The target is a tetratricopeptide repeat-containing protein from Alphaproteobacteria, possibly just one domain of it: MRKAADILYLLSTYAIKGQFVEKALIYSQSGHHLFPQDTRLLETYVFSLLLNGNYEKAEEVLKSTDIRSQNLDFLRLRLSMILKKTTEEKTQLARMYLST

The starting binder is a nanobody: QVQLVESGGGLVRPGGSLRLSCAASGSTSFIQAEGWYRQAPGKQRELVARILSGIGTDYADSVKGRFTISRDNAKNAVYLQMNSLKPEDTAVYYCNARGFMRFLGDYWGQGTQVTVSS

The predicted pose of the binder on its target:
């Protein structure tokens, strides 16, 4: 149901803006599970994982999706910096971000 | 929450130089783009220069080769070096910072006047 996806997305964004990172993860994870093709919910889910320090899970989710977006490419770049990826890997991620 | 404060505007003769500064306070961790826009009287606000996460820069055609944008991460500040100024550069210059997602924020300073006149 589109209304439920919009509500979960909105709750996720309010939780993120209010710095309630655990609630943001709950809402966005539930939203992505219920609406796996909703790009906004995937983006907020991955972002919420980063905010909660769940870096390995964030990498797993990003590798498992075929959804492409500029926001997901930004999150991939930020995650690679957190995980101290090699310069070549960072360059490849930057090229993907700029090509979209 | 991000607050932006511009400085460095003023009056300068054609061919002169100015350096604009934009100090950012608050959380800037997920800022995708930082940059400068300008608005002359009766015109729409236009992009002047921007930095994309320190990956690359983007300039308006009218300022290429004359203006340089840079970032000092230690001071959390963005600079616009403006050389070879022309009367056409006269405008209010606004600092901008944009979160990578729209809901994270699109933040603007109050603007600083740049006037290029004989």
């Amino acid at each position: 149901m589109r209304k439920a996806a919009d509500i979960l997305y909105l709750l996720s964004t309010y939780a993120i803006k209010g710095q309630f990172v655990e609630k943001a993860l709950i809402y966005s994870q539930s939203g992505h599970h219920l609406f796996p093709q909703d790009t906004r919910l995937l983006e907020t889910y991955v972002f919420s994982l980063l905010l909660n320090g769940n870096y390995e899970k964030a990498e797993e989710v990003l590798k498992s999706t075929d959804i492409r977006s500029q926001n997901l490419d930004f999150l991939r770049l930020r995650l690679s910096m957190i995980l101290k990826k090699t310069t070549e890997e960072k360059t490849q991620l930057a090229r993907m971000y700029l090509s979209t | 929450q991000v607050q932006l404060v511009e400085s460095g505007g003023g009056l300068v003769r054609p061919g002169g130089s100015l350096r604009l500064s934009c100090a950012a306070s608050g959380s800037t961790s997920f800022i995708q783009a930082e940059g400068w826009y300008r608005q002359a009287p009766g015109k729409q606000r236009e992009l002047v220069a921007r930095i994309l996460s320190g990956i690359g820069t983007d300039y308006a055609d009218s300022v290429k080769g004359r203006f340089t944008i840079s970032r000092d991460n230690a001071k959390n500040a963005v600079y616009l070096q403006m050389n070879s100024l022309k009367p056409e550069d006269t405008a209010v210059y606004y600092c901008n910072a944009r979160g990578f997602m729209r809901f994270l924020g699109d933040y603007w300073g109050q603007g600083t006047q740049v006037t290029v006149s004989s």

We number residues sequentially along each chain, without an antibody numbering scheme. Every structure and binding outcome here is a computed prediction, with no affinity measurement behind it.

The site lies on the target's helices. From the binder's CDR3, Phe100 rests on target Phe47, Asn71, Phe74 and Leu75, and Phe103 on target Thr13, Ile16, Lys17, Thr44 and Phe47. Binder Met101 meets target Glu43 and Asn71, and binder Leu104 meets target Phe47.

In CDR1, the Ser29 backbone hydrogen-bonds to target Arg78, Phe30 lies against target Phe47 and Leu51, and Gln32 touches target Phe74 and hydrogen-bonds to target Tyr97. CDR2 adds Ile55, against target Leu77, Tyr97 and Leu98. This design is our initial parent sequence. Every substitution is in the binder, and each mutant is compared with the parent sequence, meaning the best design so far.

We begin with Gln32→Ile + Leu104→Tyr, which is predicted to be deleterious. Isoleucine cannot make glutamine's side-chain hydrogen bond to target Tyr97, and tyrosine brings a larger ring to target Phe47. The mutant has no reliable pose, so we cannot say which substitution matters.

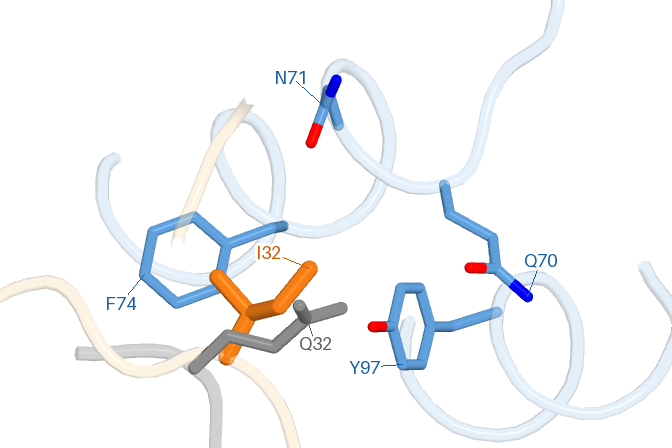
Gln32→Ile near target Phe74 and Tyr97, with the old side chain gray, the new one orange and target residues blue. Dashes in these pictures mark polar contacts in a single prediction; only those that persist from model to model count as bonds in the text.

Ser29→Leu + Phe100→Arg + Phe103→Leu is predicted to bind far more weakly. No trustworthy complex emerges, but two aromatic rings have left CDR3, and a charge replaces the one beside target Phe74 and Leu75. That plausibly disrupts nonpolar packing.

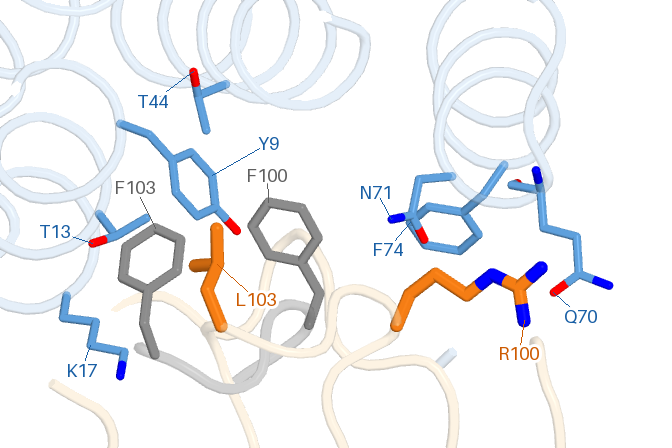
Phe103→Leu and Phe100→Arg with target Thr13, Lys17, Asn71 and Phe74.

With Phe100→Tyr + Phe103→Thr + Leu104→Arg, predicted binding is greatly reduced. All three original side chains touch target Phe47, and each replacement is more polar. The pose is unresolved, so the loss of a shared hydrophobic cluster is only an inference.

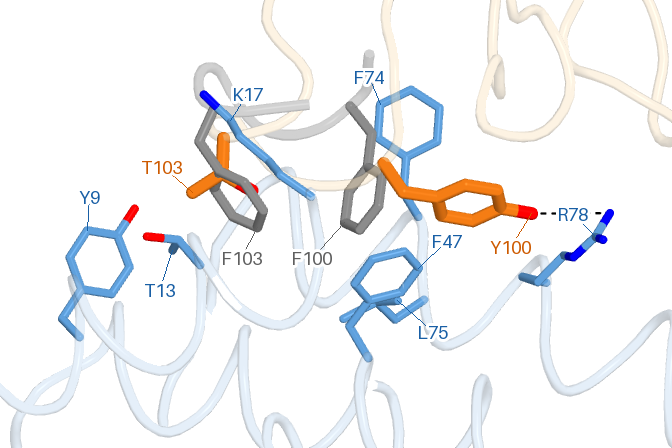
Phe100→Tyr and Phe103→Thr with target Thr13, Lys17, Phe47 and Phe74.

Phe100→Leu + Phe103→Thr is predicted to be strongly deleterious. Leucine remains hydrophobic but lacks a flat ring, and threonine is probably too short to span target Thr13, Ile16 and Lys17. The mutant finds no dependable placement.

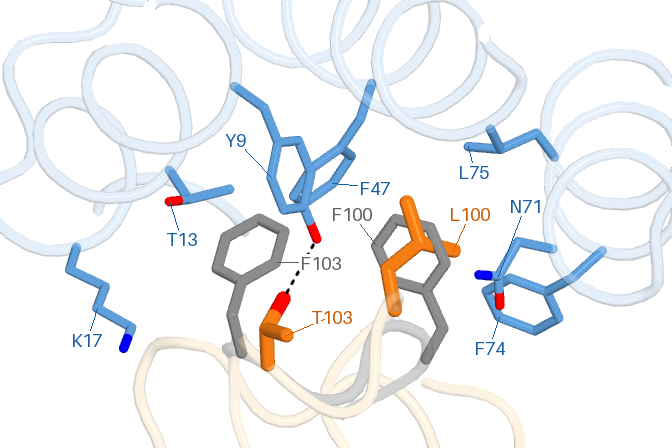
Phe103→Thr and Phe100→Leu with target Thr13, Lys17, Phe47 and Leu75.

For Phe100→Ile + Leu104→Tyr, predicted binding is reduced. Around target Phe47, one binder position loses a ring while another gains one. The exchange apparently does not compensate, though the geometry is too uncertain to show why.

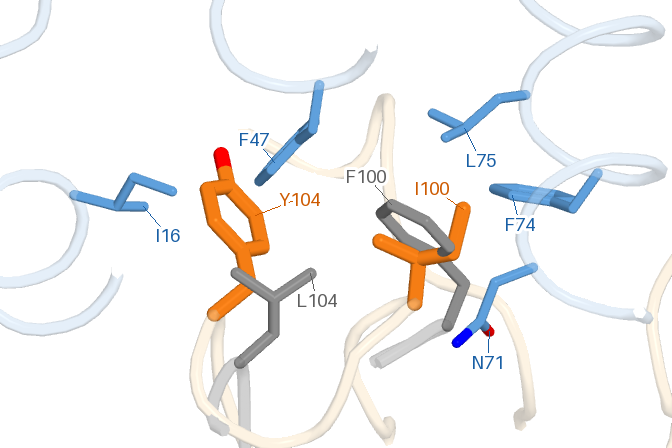
Phe100→Ile and Leu104→Tyr with target Ile16, Phe47 and Phe74.

Phe100→Arg + Leu104→Asn is predicted to bind much more weakly. Two nonpolar partners of target Phe47 become charged or polar, and burying such groups usually costs hydration. Again, there is no credible pose to inspect.

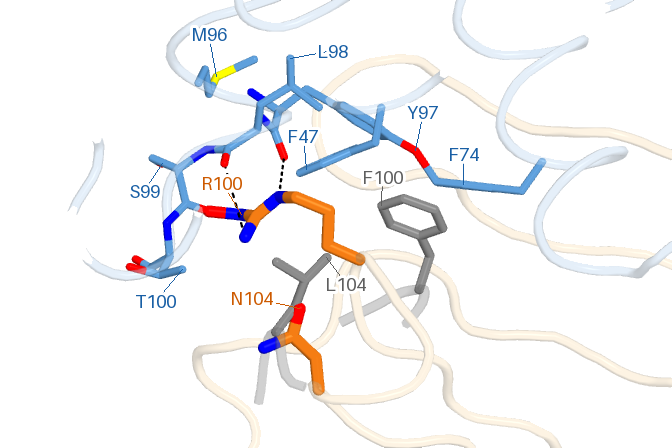
Phe100→Arg and Leu104→Asn with target Phe47, Phe74 and Tyr97.

Ser29→Thr + Gln32→Arg + Phe100→Asn is predicted to be deleterious. Threonine could in principle keep the backbone bond to target Arg78, whereas both other substitutions alter partners of target Phe74. Without a settled pose, their effects remain speculative.

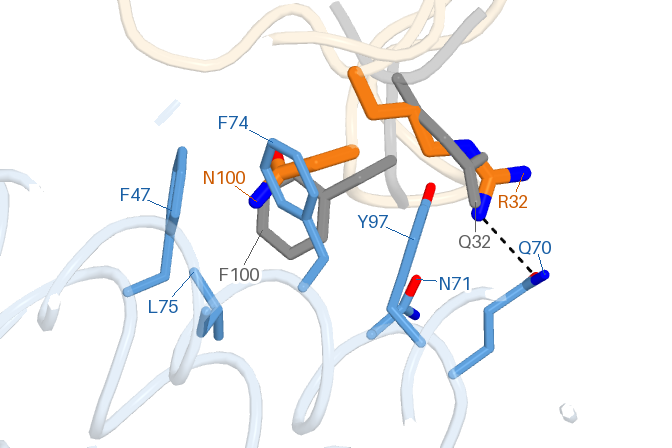
Phe100→Asn and Gln32→Arg with target Phe47, Asn71, Phe74 and Tyr97.

Gln32→Ser + Arg98→Gln is predicted to be beneficial. Serine still touches target Phe74 but gives up the hydrogen bond to target Tyr97. Binder position 98 has no persistent target contact before or after. Elsewhere, the binder's Ile31 backbone gains a hydrogen bond to target Arg78 and its Met101 reaches target Thr44, while its Phe30 leaves target Leu51 and its Phe103 leaves target Phe47.

Perhaps the smaller residue lets CDR1 settle differently, or removing a charge helps indirectly. We cannot separate these possibilities, and both substitutions enter the parent sequence.

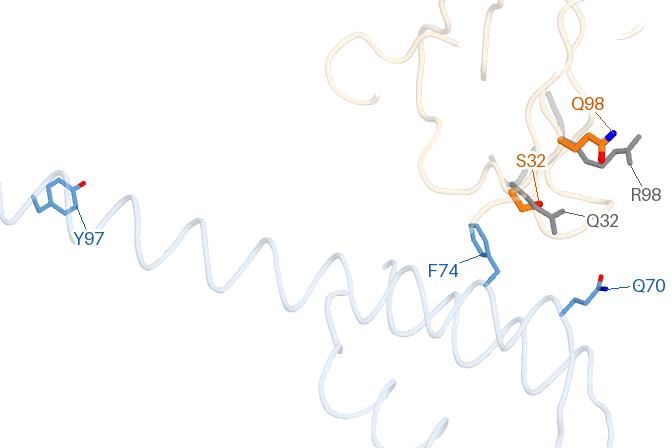
Gln32→Ser and Arg98→Gln with target Gln70, Phe74 and Tyr97.

Ser29→Leu + Ile31→Leu is predicted to bind more tightly. Leu29 keeps the backbone bond to target Arg78 and adds packing against that residue and target Ile82. Arginine's stalk is nonpolar, so this added burial could explain the gain. Leu31 loses its backbone bond and merely grazes target Phe74 and Arg78.

Binder Gln1 now meets target Gln19, binder Phe30 meets target Leu50, and binder Ser53 hydrogen-bonds to target Arg78. Binder Ser32 and Met101 release target Phe74 and Thr44, respectively. This mutant becomes the parent sequence.

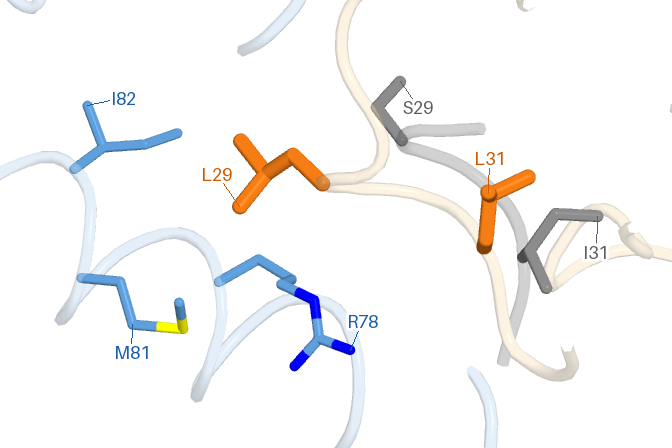
Ser29→Leu and Ile31→Leu with target Arg78, Met81 and Ile82.

With Ser27→Ile + Phe100→Tyr + Phe103→Thr, predicted binding is sharply reduced. Ser27 has no lasting target contact in the parent sequence, whereas Phe103 covers target Thr13, Ile16, Lys17 and Phe47, with a backbone bond to Lys17. The mutant cannot be placed reliably, suggesting that the revised CDR1 does not offset these CDR3 changes.

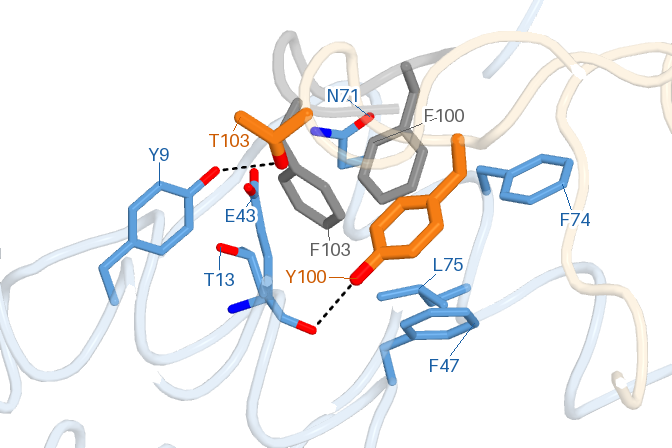
Phe100→Tyr and Phe103→Thr with target Thr13, Phe47, Phe74 and Leu75.

Gly26→Leu + Phe100→Leu is predicted to be highly deleterious. The binder shifts, and Leu100 keeps target Phe47 and Phe74 but trades target Asn71 and Leu75 for Arg78. Leu26 only brushes target Gln19, where glycine had no stable contact.

The backbone bond to target Arg78 passes from binder Leu29 to Thr28. Binder Ser32 and Met101 pick up target Phe74 and Phe47, while binder Gln1 and Phe30 lose target Gln19 and Leu50. Leucine may fill the ring's space poorly, although losing a flexible glycine could also contribute.

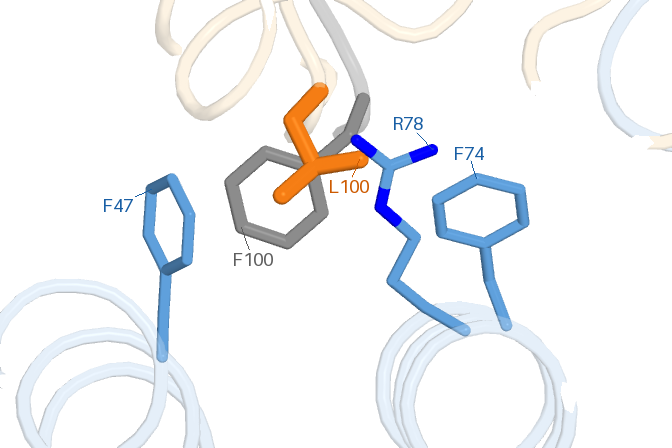
Phe100→Leu with target Phe47, Phe74 and Arg78, the old binder overlaid on the new pose.

For Leu29→Phe + Leu31→Ile + Ile55→Gly, predicted binding is improved. Phe29 retains the backbone bond and the packing on target Arg78 and Ile82, and extends to target Met81. A broader ring seems to suit that surface, though no mutant isolates it.

The restored Ile31 remains peripheral. Ile55 has already lost steady contact with the target, and glycine makes none. Binder Ser32 and Met101 touch target Phe74 and Asn71 again, while binder Ser53 loses its bond to target Arg78. All three substitutions pass into the parent sequence.

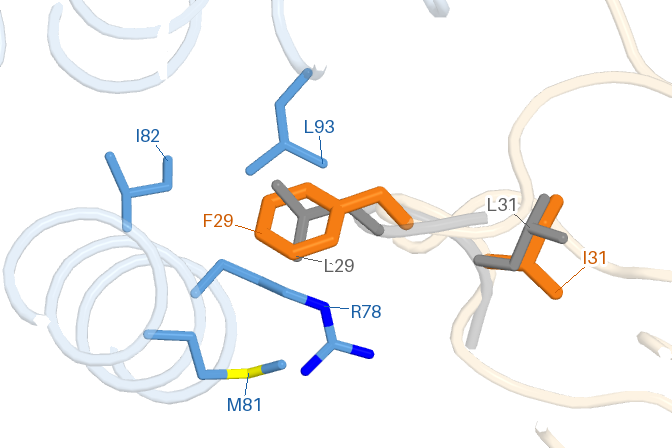
Leu29→Phe and Leu31→Ile with target Arg78, Met81, Ile82 and Leu93.

Phe30→Leu + Ser32→Ala + Phe100→Tyr is predicted to bind far more weakly. These seemingly conservative substitutions remove a ring now resting on target Phe47 and Tyr97, trim a partner of target Phe74, and add a hydroxyl to the ring beside target Leu75. The pose is uncertain, so none can be singled out.

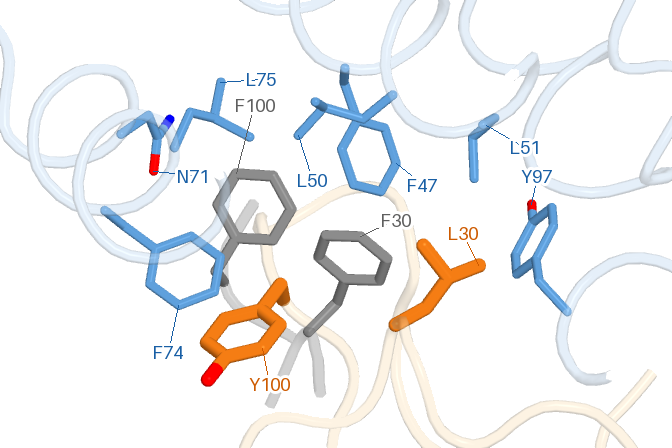
Phe100→Tyr and Phe30→Leu with target Phe47, Phe74, Leu75 and Tyr97.

With Phe100→Pro + Met101→Phe, predicted binding is greatly reduced. Proline removes the ring and constrains the backbone, while phenylalanine stiffens the side chain beside target Glu43 and Asn71. No convincing pose results, suggesting that a neighboring ring cannot simply take over.

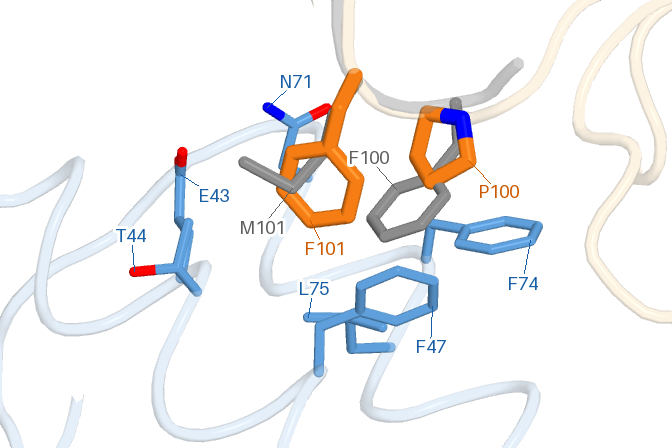
Met101→Phe and Phe100→Pro with target Glu43, Phe47, Asn71 and Phe74.

Phe30→Glu + Gly56→Ile is predicted to be strongly deleterious. Glutamate only skims target Phe47 and Phe74, losing the ring's packing on target Phe47 and Tyr97. Binder position 56 has no regular target contact either way.

Binder Phe29 leaves target Met81 for Phe47 and Leu50, binder Ile31 regains its backbone bond to target Arg78, and binder Phe103 loses target Phe47. The likeliest reading is that a carboxylate suits this aromatic patch poorly.

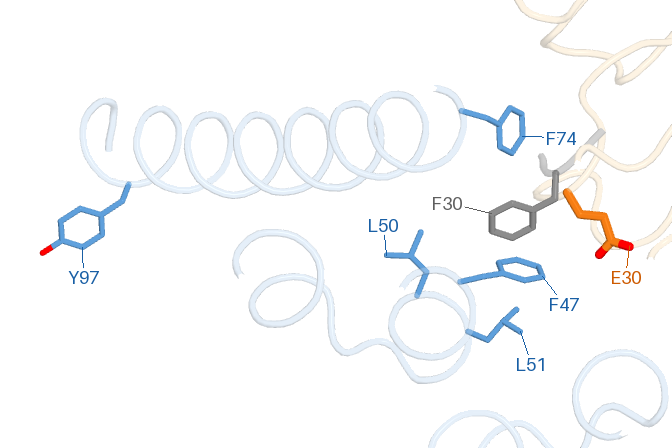
Phe30→Glu with target Phe47, Leu50, Phe74 and Tyr97.

Phe100→Glu + Leu104→Val is predicted to bind much more weakly. One partner of target Phe47 becomes charged and another shorter. Both could undermine hydrophobic packing, but no pose is firm enough to confirm it.

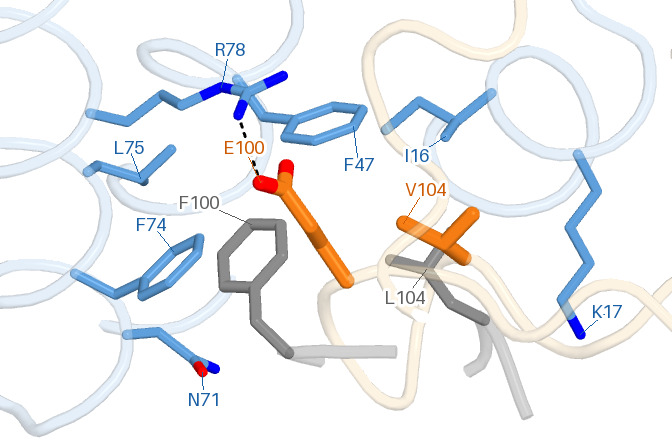
Phe100→Glu and Leu104→Val with target Ile16, Phe47, Phe74 and Leu75.

For Gly26→Gln + Ile31→Phe + Ser32→Lys, predicted binding is reduced. Gln26 makes no sustained contact, and Phe31, like isoleucine, only grazes target Phe74 and Arg78. Lys32 makes less contact with target Phe74 than serine does, and binder Met101 loses target Asn71. The extra bulk apparently buys no packing.

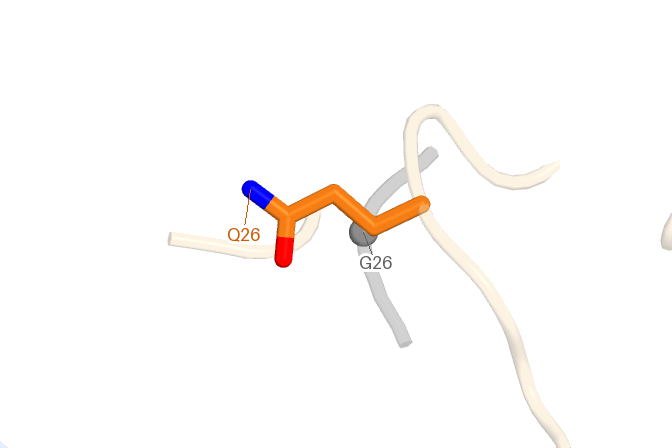
Gly26→Gln, with the old binder overlaid on the new pose and no target residue close enough to draw.

The best design overall is the parent sequence carrying Ser29→Phe + Gln32→Ser + Ile55→Gly + Arg98→Gln: QVQLVESGGGLVRPGGSLRLSCAASGSTFFISAEGWYRQAPGKQRELVARILSGGGTDYADSVKGRFTISRDNAKNAVYLQMNSLKPEDTAVYYCNAQGFMRFLGDYWGQGTQVTVSS

It is predicted to bind far more tightly than the starting design, although its modelled interface is only moderately certain.

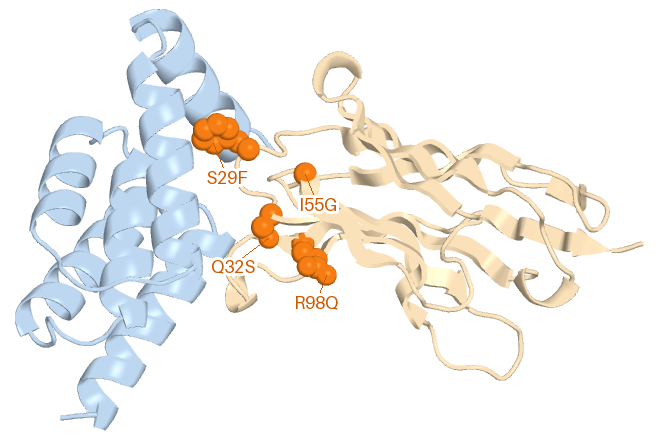
The whole final complex, with the target pale blue, the binder pale orange and side chains that differ from the start as orange spheres.

So what does this target want? The predictions favor hydrophobic, largely aromatic coverage of its helices. In CDR3, they favor Phe100 against target Phe47, Asn71, Phe74 and Leu75, and Phe103 against target Thr13, Ile16, Lys17 and Phe47. Flexible Met101 and aliphatic Leu104 complete that loop's interface.

In CDR1, they favor Phe30 against target Phe47 and Tyr97, and a large hydrophobe, here Phe29, across target Arg78, Met81 and Ile82, with its backbone bonded to Arg78. A small serine suffices at binder position 32, beside target Phe74.

They disfavor charges facing the target's aromatic patch, smaller replacements for the binder's rings, and bulk that finds nothing to pack against. Every mutant replacing binder Phe100 is predicted to bind more weakly, even with tyrosine. Since substitutions always come in combination, these preferences remain inferences, but the pattern favors preserving the CDR3 rings and extending nonpolar contact from CDR1.